Client: Which surface does this minibinder cover?

Consultant: A mostly helical patch, mixing aromatic and charged side chains, on a GST C-terminal domain-containing protein from Schistosomatidae. All structures and outcomes here are computed, with no experiment to confirm them.

Client: The target is: MSKLLLLTHPRQIILPCDEAATRSVICYLSRSRLPFHVDHILNADSCSPDHLLPVTILNGSIVTGYTSLCLRLSILKANKDVNLNGSKLISRSLRHSYLFWISDTLRNVMLYFTWFHESTYLNLTYERLKSSTPRLLTRFIAKRKRQQHLRFLESIGWDKMSTSDILKDMEALCVSIVELLGNGPFLFGRSTPGKVDALLYGHWTVFCEFSEYFISLKPVLDKYPAISDLIKRVAEICDQPLSCN

The starting binder is: SEYAKKFSPEDKQAVEAVVKFLKYLKDKAEKFGIKEIQEILKKLKKAIDEEDIDRMVEILRNAPYLEAWKAIAENVDSFKQNPNMIKELKARL

A model of the two together, with the target as the first chain:
Amino acid sequence: MSKLLLLTHPRQIILPCDEAATRSVICYLSRSRLPFHVDHILNADSCSPDHLLPVTILNGSIVTGYTSLCLRLSILKANKDVNLNGSKLISRSLRHSYLFWISDTLRNVMLYFTWFHESTYLNLTYERLKSSTPRLLTRFIAKRKRQQHLRFLESIGWDKMSTSDILKDMEALCVSIVELLGNGPFLFGRSTPGKVDALLYGHWTVFCEFSEYFISLKPVLDKYPAISDLIKRVAEICDQPLSCN
Amino acid sequence: SEYAKKFSPEDKQAVEAVVKFLKYLKDKAEKFGIKEIQEILKKLKKAIDEEDIDRMVEILRNAPYLEAWKAIAENVDSFKQNPNMIKELKARL
Repeated sequence: MSKLLLLTHPRQIILPCDEAATRSVICYLSRSRLPFHVDHILNADSCSPDHLLPVTILNGSIVTGYTSLCLRLSILKANKDVNLNGSKLISRSLRHSYLFWISDTLRNVMLYFTWFHESTYLNLTYERLKSSTPRLLTRFIAKRKRQQHLRFLESIGWDKMSTSDILKDMEALCVSIVELLGNGPFLFGRSTPGKVDALLYGHWTVFCEFSEYFISLKPVLDKYPAISDLIKRVAEICDQPLSCN
Repeated sequence: SEYAKKFSPEDKQAVEAVVKFLKYLKDKAEKFGIKEIQEILKKLKKAIDEEDIDRMVEILRNAPYLEAWKAIAENVDSFKQNPNMIKELKARL
């Protein structure tokens, strides 16, 4: 029996990048019928080697990242995709490549808007950091955390991308998702949500819930209603309440 | 290329995935001047030229920041099953 603990922030202060990742993990674990616990702690990010949430603890060891967790669970045979009647048109090797590319792209978009985009940083990210830090230290702590994430974006060149460059990457992603969805009902022709479907659920629900902070993505997101319809289908099966605690 | 003539569909897709992502990463690194990715690709090029699959997998598994390195590592590890796969990769790069 695998023991899973997720450490994340309280709903009142969680940032969009961390909420999207947290929802993705919870959706995947719930679909896989794996037992897990979620602790909402103000200092959860202090436990994170990459400064990202959720901190996933599997059998006492930290596992960072959605795709790493999914693959580790598959190796432990703790979870198999419930239905492997996937597309015969795309090999397992290529399906993994899409999972990693989509995961990387969505994380980078979330970090870009959460930490790099000035308006969102000032109006959302900084305000939430204020509510979780000592008043006299807020500016110092916020600047330090921002610089940590900006250094990451710099290491992958995303600090040099314009909003237009981000939209082009996002649209390429959406086009690929629609192609992989085909006639559905889920990606790769699956009859139930898989790893990528859960990942999209976590991110699209945040785009919708935090929509005023992702306004610049709206022209792209609105062009692909098939993805929104997919998210609704995933939500119906996931049965995860999105309530304020 | 001539090396791919006897590939299974799975082998063809594995080589294609590696080629696609390495070219994507190379193009991004050149466009935006990303030194960390350029250094990884340089080490990887040397290992590819030497057809040292174990070294390629080691470089890719230890590469930071992007999950895409893991995808490439998984596909490259599968090249051990068919020596013509590394030769096809060299020919396409």

What do the binder mutations Q13K and Y65W do?

Consultant: Gln13 hydrogen-bonds to target Ser91; Tyr65 meets target Arg107, Phe152, Ser155 and Ile156. The pair is predicted to diminish binding, with no reliable pose to show why.

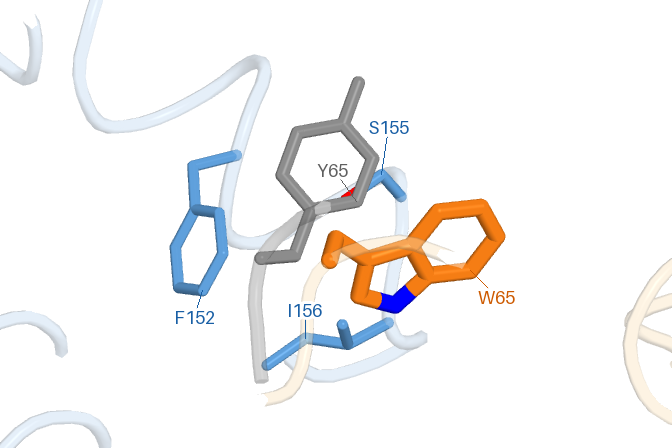
Y65W near target Phe152, Ser155 and Ile156, with the old side chain gray, the new orange and target residues blue. Only one of the repeated predictions is pictured each time, with dashes for its possible hydrogen bonds; a bond that most other predictions lack is treated as absent in the text.

Client: And K20M, where Lys20 grazes target Tyr98?

Consultant: It comes out behind in the prediction. Its placement is uncertain, and that faint contact doesn't explain the loss.

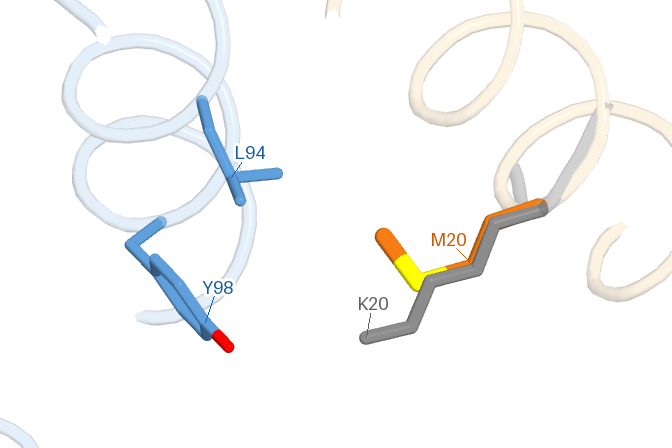
K20M overlaid on the earlier pose, near target Leu94 and Tyr98.

Client: Q13Y with E67K?

Consultant: Gln13 bonds to target Ser91, while Glu67 contacts target Thr67, Phe100 and Asp104. These mutations are expected to hurt. Lost hydrogen bonds might matter, but no dependable pose emerges.

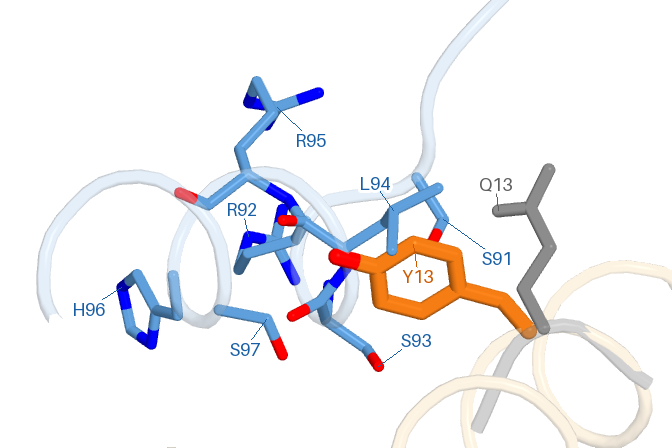
Q13Y overlaid on the earlier pose, beside target Ser91 through Ser97.

Client: What about I72F and M85K? Neither original residue steadily touches the target.

Consultant: Together they are predicted to boost binding greatly, making this the incumbent, the design that edits now build on. Phe72 rests against target Ser97 and Trp101, and binder Lys20 and Tyr24 also reach that tryptophan. Lys85 makes no steady contact. The aromatic ring plausibly fills a gap, though neither mutation is tested alone.

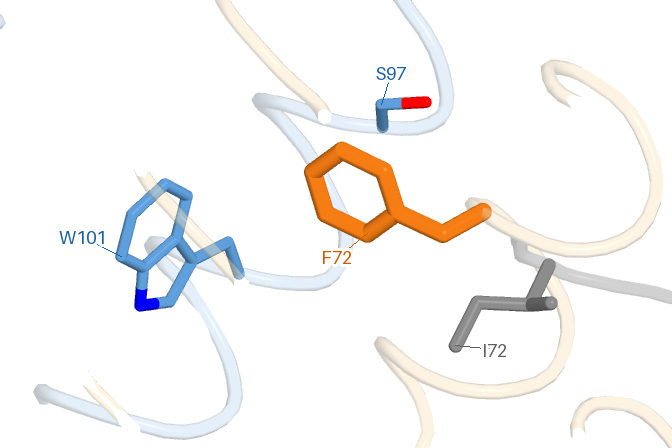
I72F with target Ser97 and Trp101.

Client: A14L, F32E and A68E?

Consultant: Ala14 brushes target Leu94, and Phe32 covers target Lys160, Met161 and Asp165. Ala68 sits against target Phe100 and Trp101, its backbone bonded to target Asp104. The set is predicted to be very harmful and has no trustworthy pose. New carboxylates near those aspartates may be repelled.

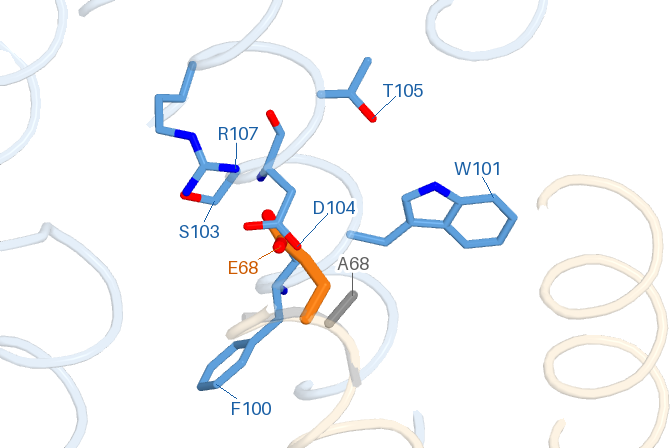
A68E overlaid on the earlier pose, near target Phe100, Trp101 and Asp104.

Client: I34L, in the loop touching target Ile156 and Gly157?

Consultant: It is expected to help and becomes the incumbent. Leucine keeps both contacts, while binder Ile37 reaches target Ile156 and binder Asn75 bonds to target Ser97. Shifting the side chain's branch may improve the fit.

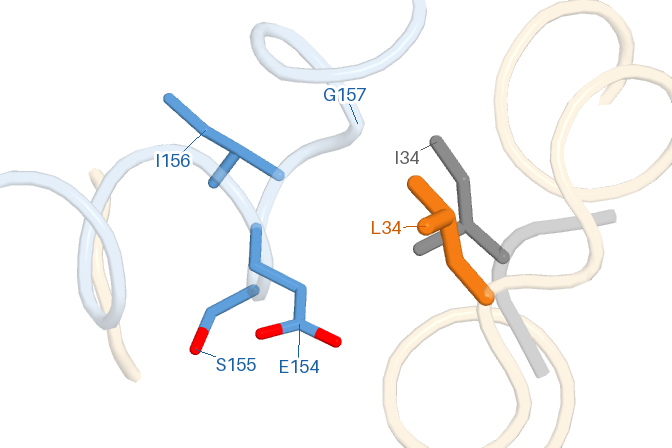
I34L beside target Ile156 and Gly157.

Client: Q13V, K28E and L34F?

Consultant: Gln13 now touches target Leu94, Lys28 forms a salt bridge with target Asp169, and Leu34 meets target Ile156 and Gly157. This round comes out far behind in the prediction, without a credible pose. Charge reversal or the bulkier ring could be responsible.

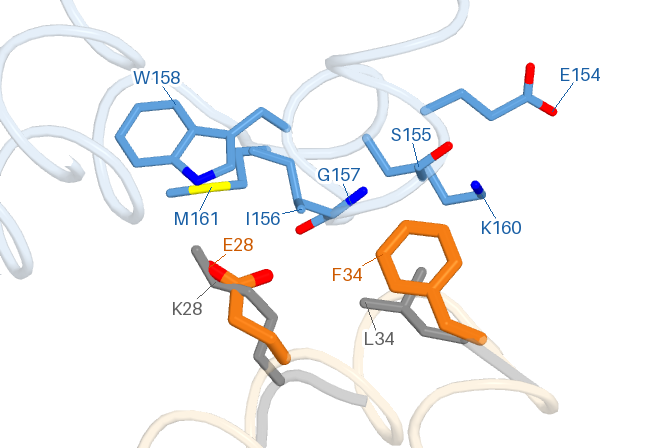
L34F and K28E overlaid on the earlier pose, near target Ile156, Gly157 and Met161.

Client: How about I37F, L66N and E67H?

Consultant: Ile37 touches target Ile156, Leu66 target Asp104, and Glu67 target Phe100 and Asp104. The trio is predicted to diminish binding sharply. Asn66 and His67 keep those contacts, but Phe37 only skims the surface, and hydrogen bonds to target Arg107 and Ser97 disappear. Perhaps the binder sits less snugly, despite gains elsewhere.

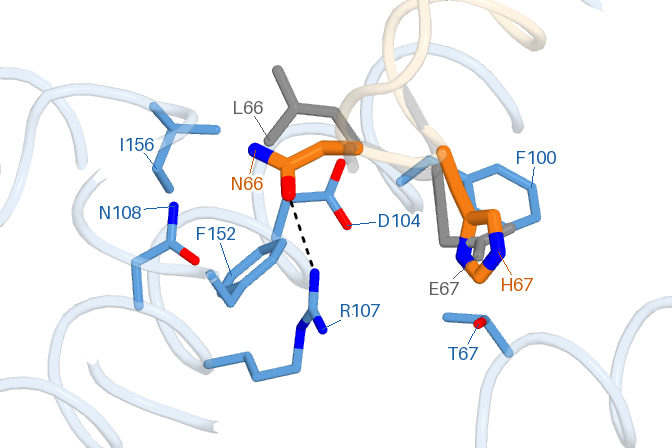
E67H and L66N near target Thr67, Phe100 and Asp104.

Client: D11E, A71G and K85M?

Consultant: Only Ala71 has steady partners, target His96 and Phe100. The combination is predicted to be helpful and is carried forward. Gly71 makes just glancing contact, while Glu11 and the restored Met85 both reach target Ile90. Covering that hydrophobic side chain may explain the gain, but the credit can't be divided.

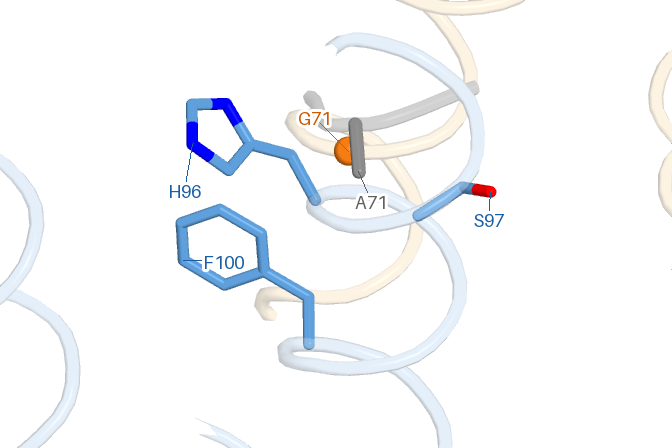
A71G with target His96, Ser97 and Phe100.

Client: F7L, I59V and N75L?

Consultant: Phe7 and Ile59 lack steady target contacts; Asn75 hydrogen-bonds to target Ser97. Predicted binding is about unchanged, so the incumbent stays. Leu75 lies against target Ser93, Leu94 and Ser97, possibly trading the bond for packing.

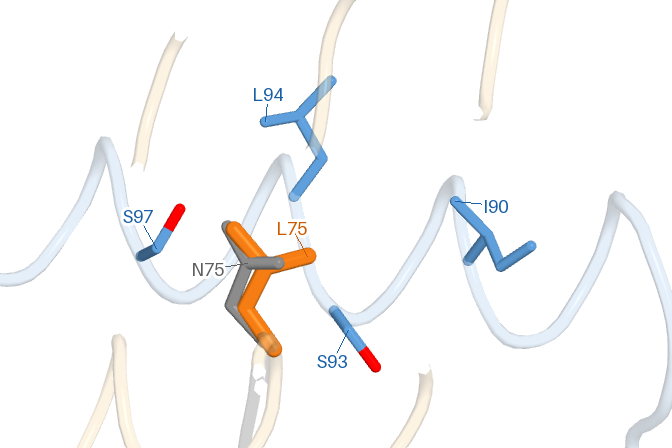
N75L among target Ser93, Leu94 and Ser97.

Client: F32Y, where the ring lies on target Lys160 and Met161?

Consultant: It comes out level in the prediction and isn't kept. Tyrosine retains both contacts, touches target Gly157 and hydrogen-bonds to target Asp165, which may merely replace a bond to water.

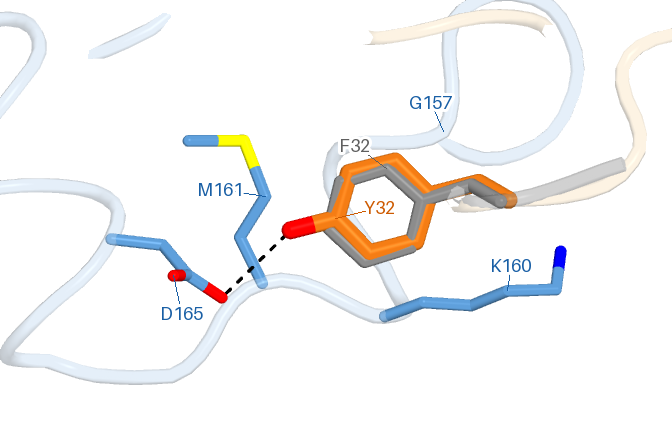
F32Y with target Gly157, Lys160, Met161 and Asp165.

Client: And Y65S? Tyr65 leans on target Ser155 and Ile156.

Consultant: That is predicted to be harmless, without displacing the incumbent. Serine touches target Phe152 and hydrogen-bonds to target Ser155, suggesting that the ring is dispensable.

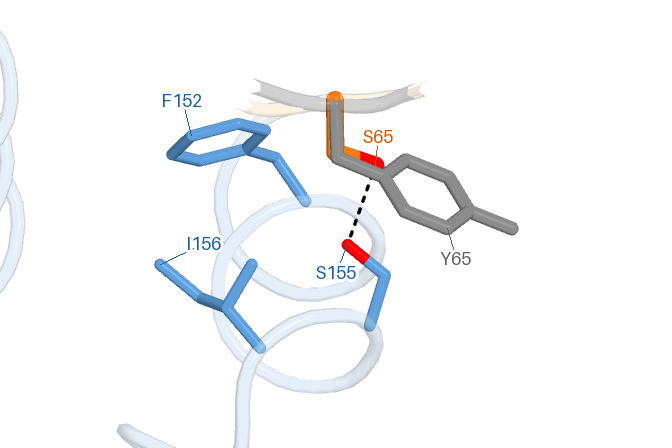
Y65S with target Phe152, Ser155 and Ile156.

Client: E10I, where Glu10 touches target Ser91?

Consultant: It is expected neither to help nor to hurt, and is left out. Isoleucine adds target Ser87 and Ile90, perhaps offset by binder Gln13 leaving target Leu94.

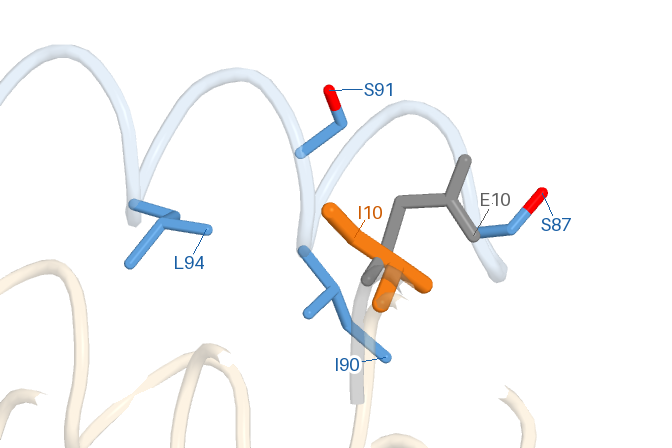
E10I near target Ser87, Ile90 and Ser91.

Client: Q38K, M56I and Q81I?

Consultant: Only Gln81 engages, touching target Asn85, Leu89 and Ile90 and bonding to the backbone of target Gly86. The prediction is about even, so the incumbent stands. Ile81 loses that bond and the asparagine contact; hydrophobic packing may compensate.

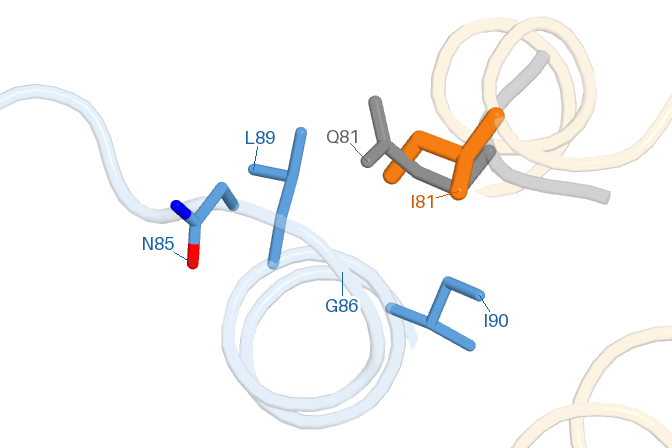
Q81I with target Asn85, Gly86, Leu89 and Ile90.

Client: Y24E, K28L and S78Y?

Consultant: Tyr24 lies on target Trp101 and, like Lys28, bonds to target Asp169; Ser78 touches target Ile90. This round is expected to hurt badly, and its pose is unresolved. Removing both partners of that aspartate while adding a nearby negative charge is a plausible cause.

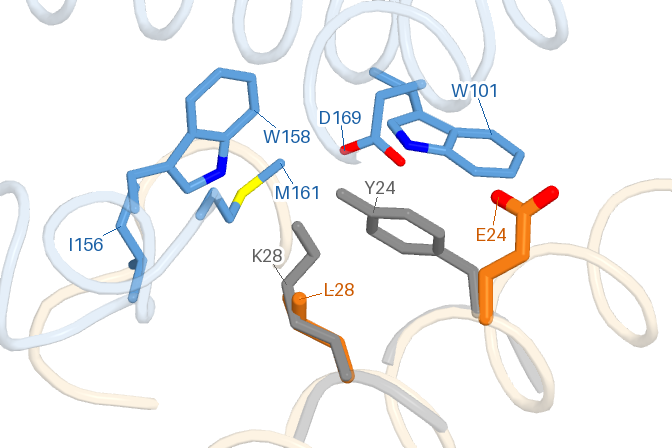
K28L and Y24E overlaid on the earlier pose, near target Trp101 and Asp169.

Client: A14E, L66R and F72M?

Consultant: Ala14 grazes target Ile90 and Leu94, Leu66 meets target Asp104 and Ile156, and Phe72 meets target Ser97 and Trp101. The variant comes out far behind in the prediction. The binder docks differently: Arg66 touches target Trp101 and pairs with target Asp169, while Glu14 and Met72 lack steady contacts. Losing the ring while gaining a charge may favor that shift.

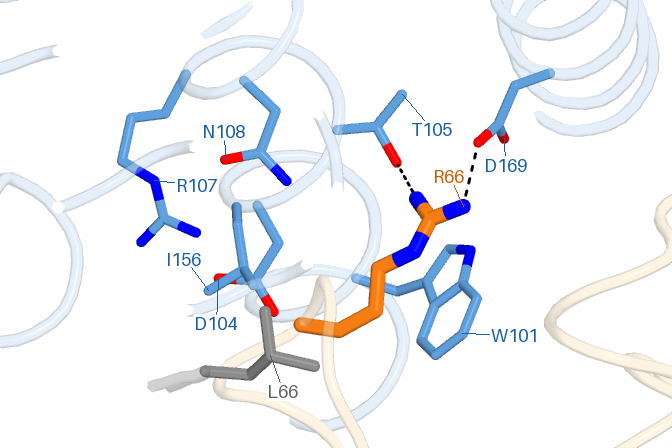
L66R with target Trp101, Asp104 and Asp169.

Client: Which design ranks best overall?

Consultant: The one from round nine, predicted to bind far better than the start. It carries D11E, I34L, A71G and I72F, with position 85 back to methionine.

Its sequence is: SEYAKKFSPEEKQAVEAVVKFLKYLKDKAEKFGLKEIQEILKKLKKAIDEEDIDRMVEILRNAPYLEAWKGFAENVDSFKQNPNMIKELKARL

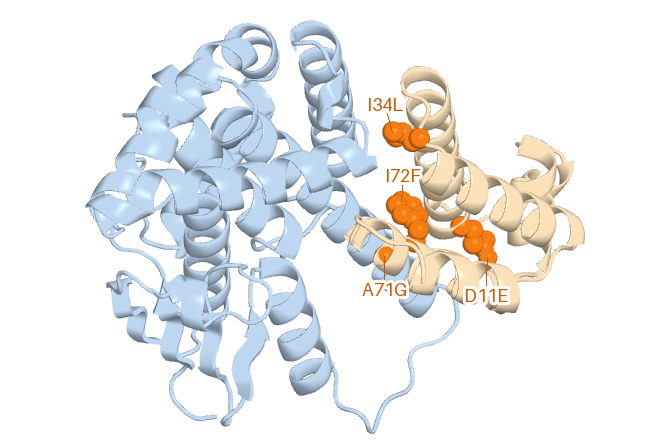
The final complex, with the target pale blue, the binder pale orange and side chains that differ from the start as orange spheres.

Client: So what does this target want from a binder?

Consultant: The predictions favor aromatic binder residues at 21, 24 and 72 around target Trp101, with Tyr24 and Lys28 supplying a hydrogen bond and a positive charge to target Asp169. They prefer leucine to isoleucine at binder 34, against target Ile156. The best design also keeps hydrophobic Leu66 and small Ala68 by target Asp104, which bonds to the binder backbone at 67 and 68, and covers target Ile90 with Glu11 and Met85.

Binder positions 10, 65, 75 and 81 tolerate some change, and 32 accepts either phenylalanine or tyrosine. The predictions argue against methionine at 20 and, with less certainty because the mutations come in groups, against acidic residues at 24, 28, 32 or 68, near target aspartates, and against replacing Leu66, Glu67 or Phe72.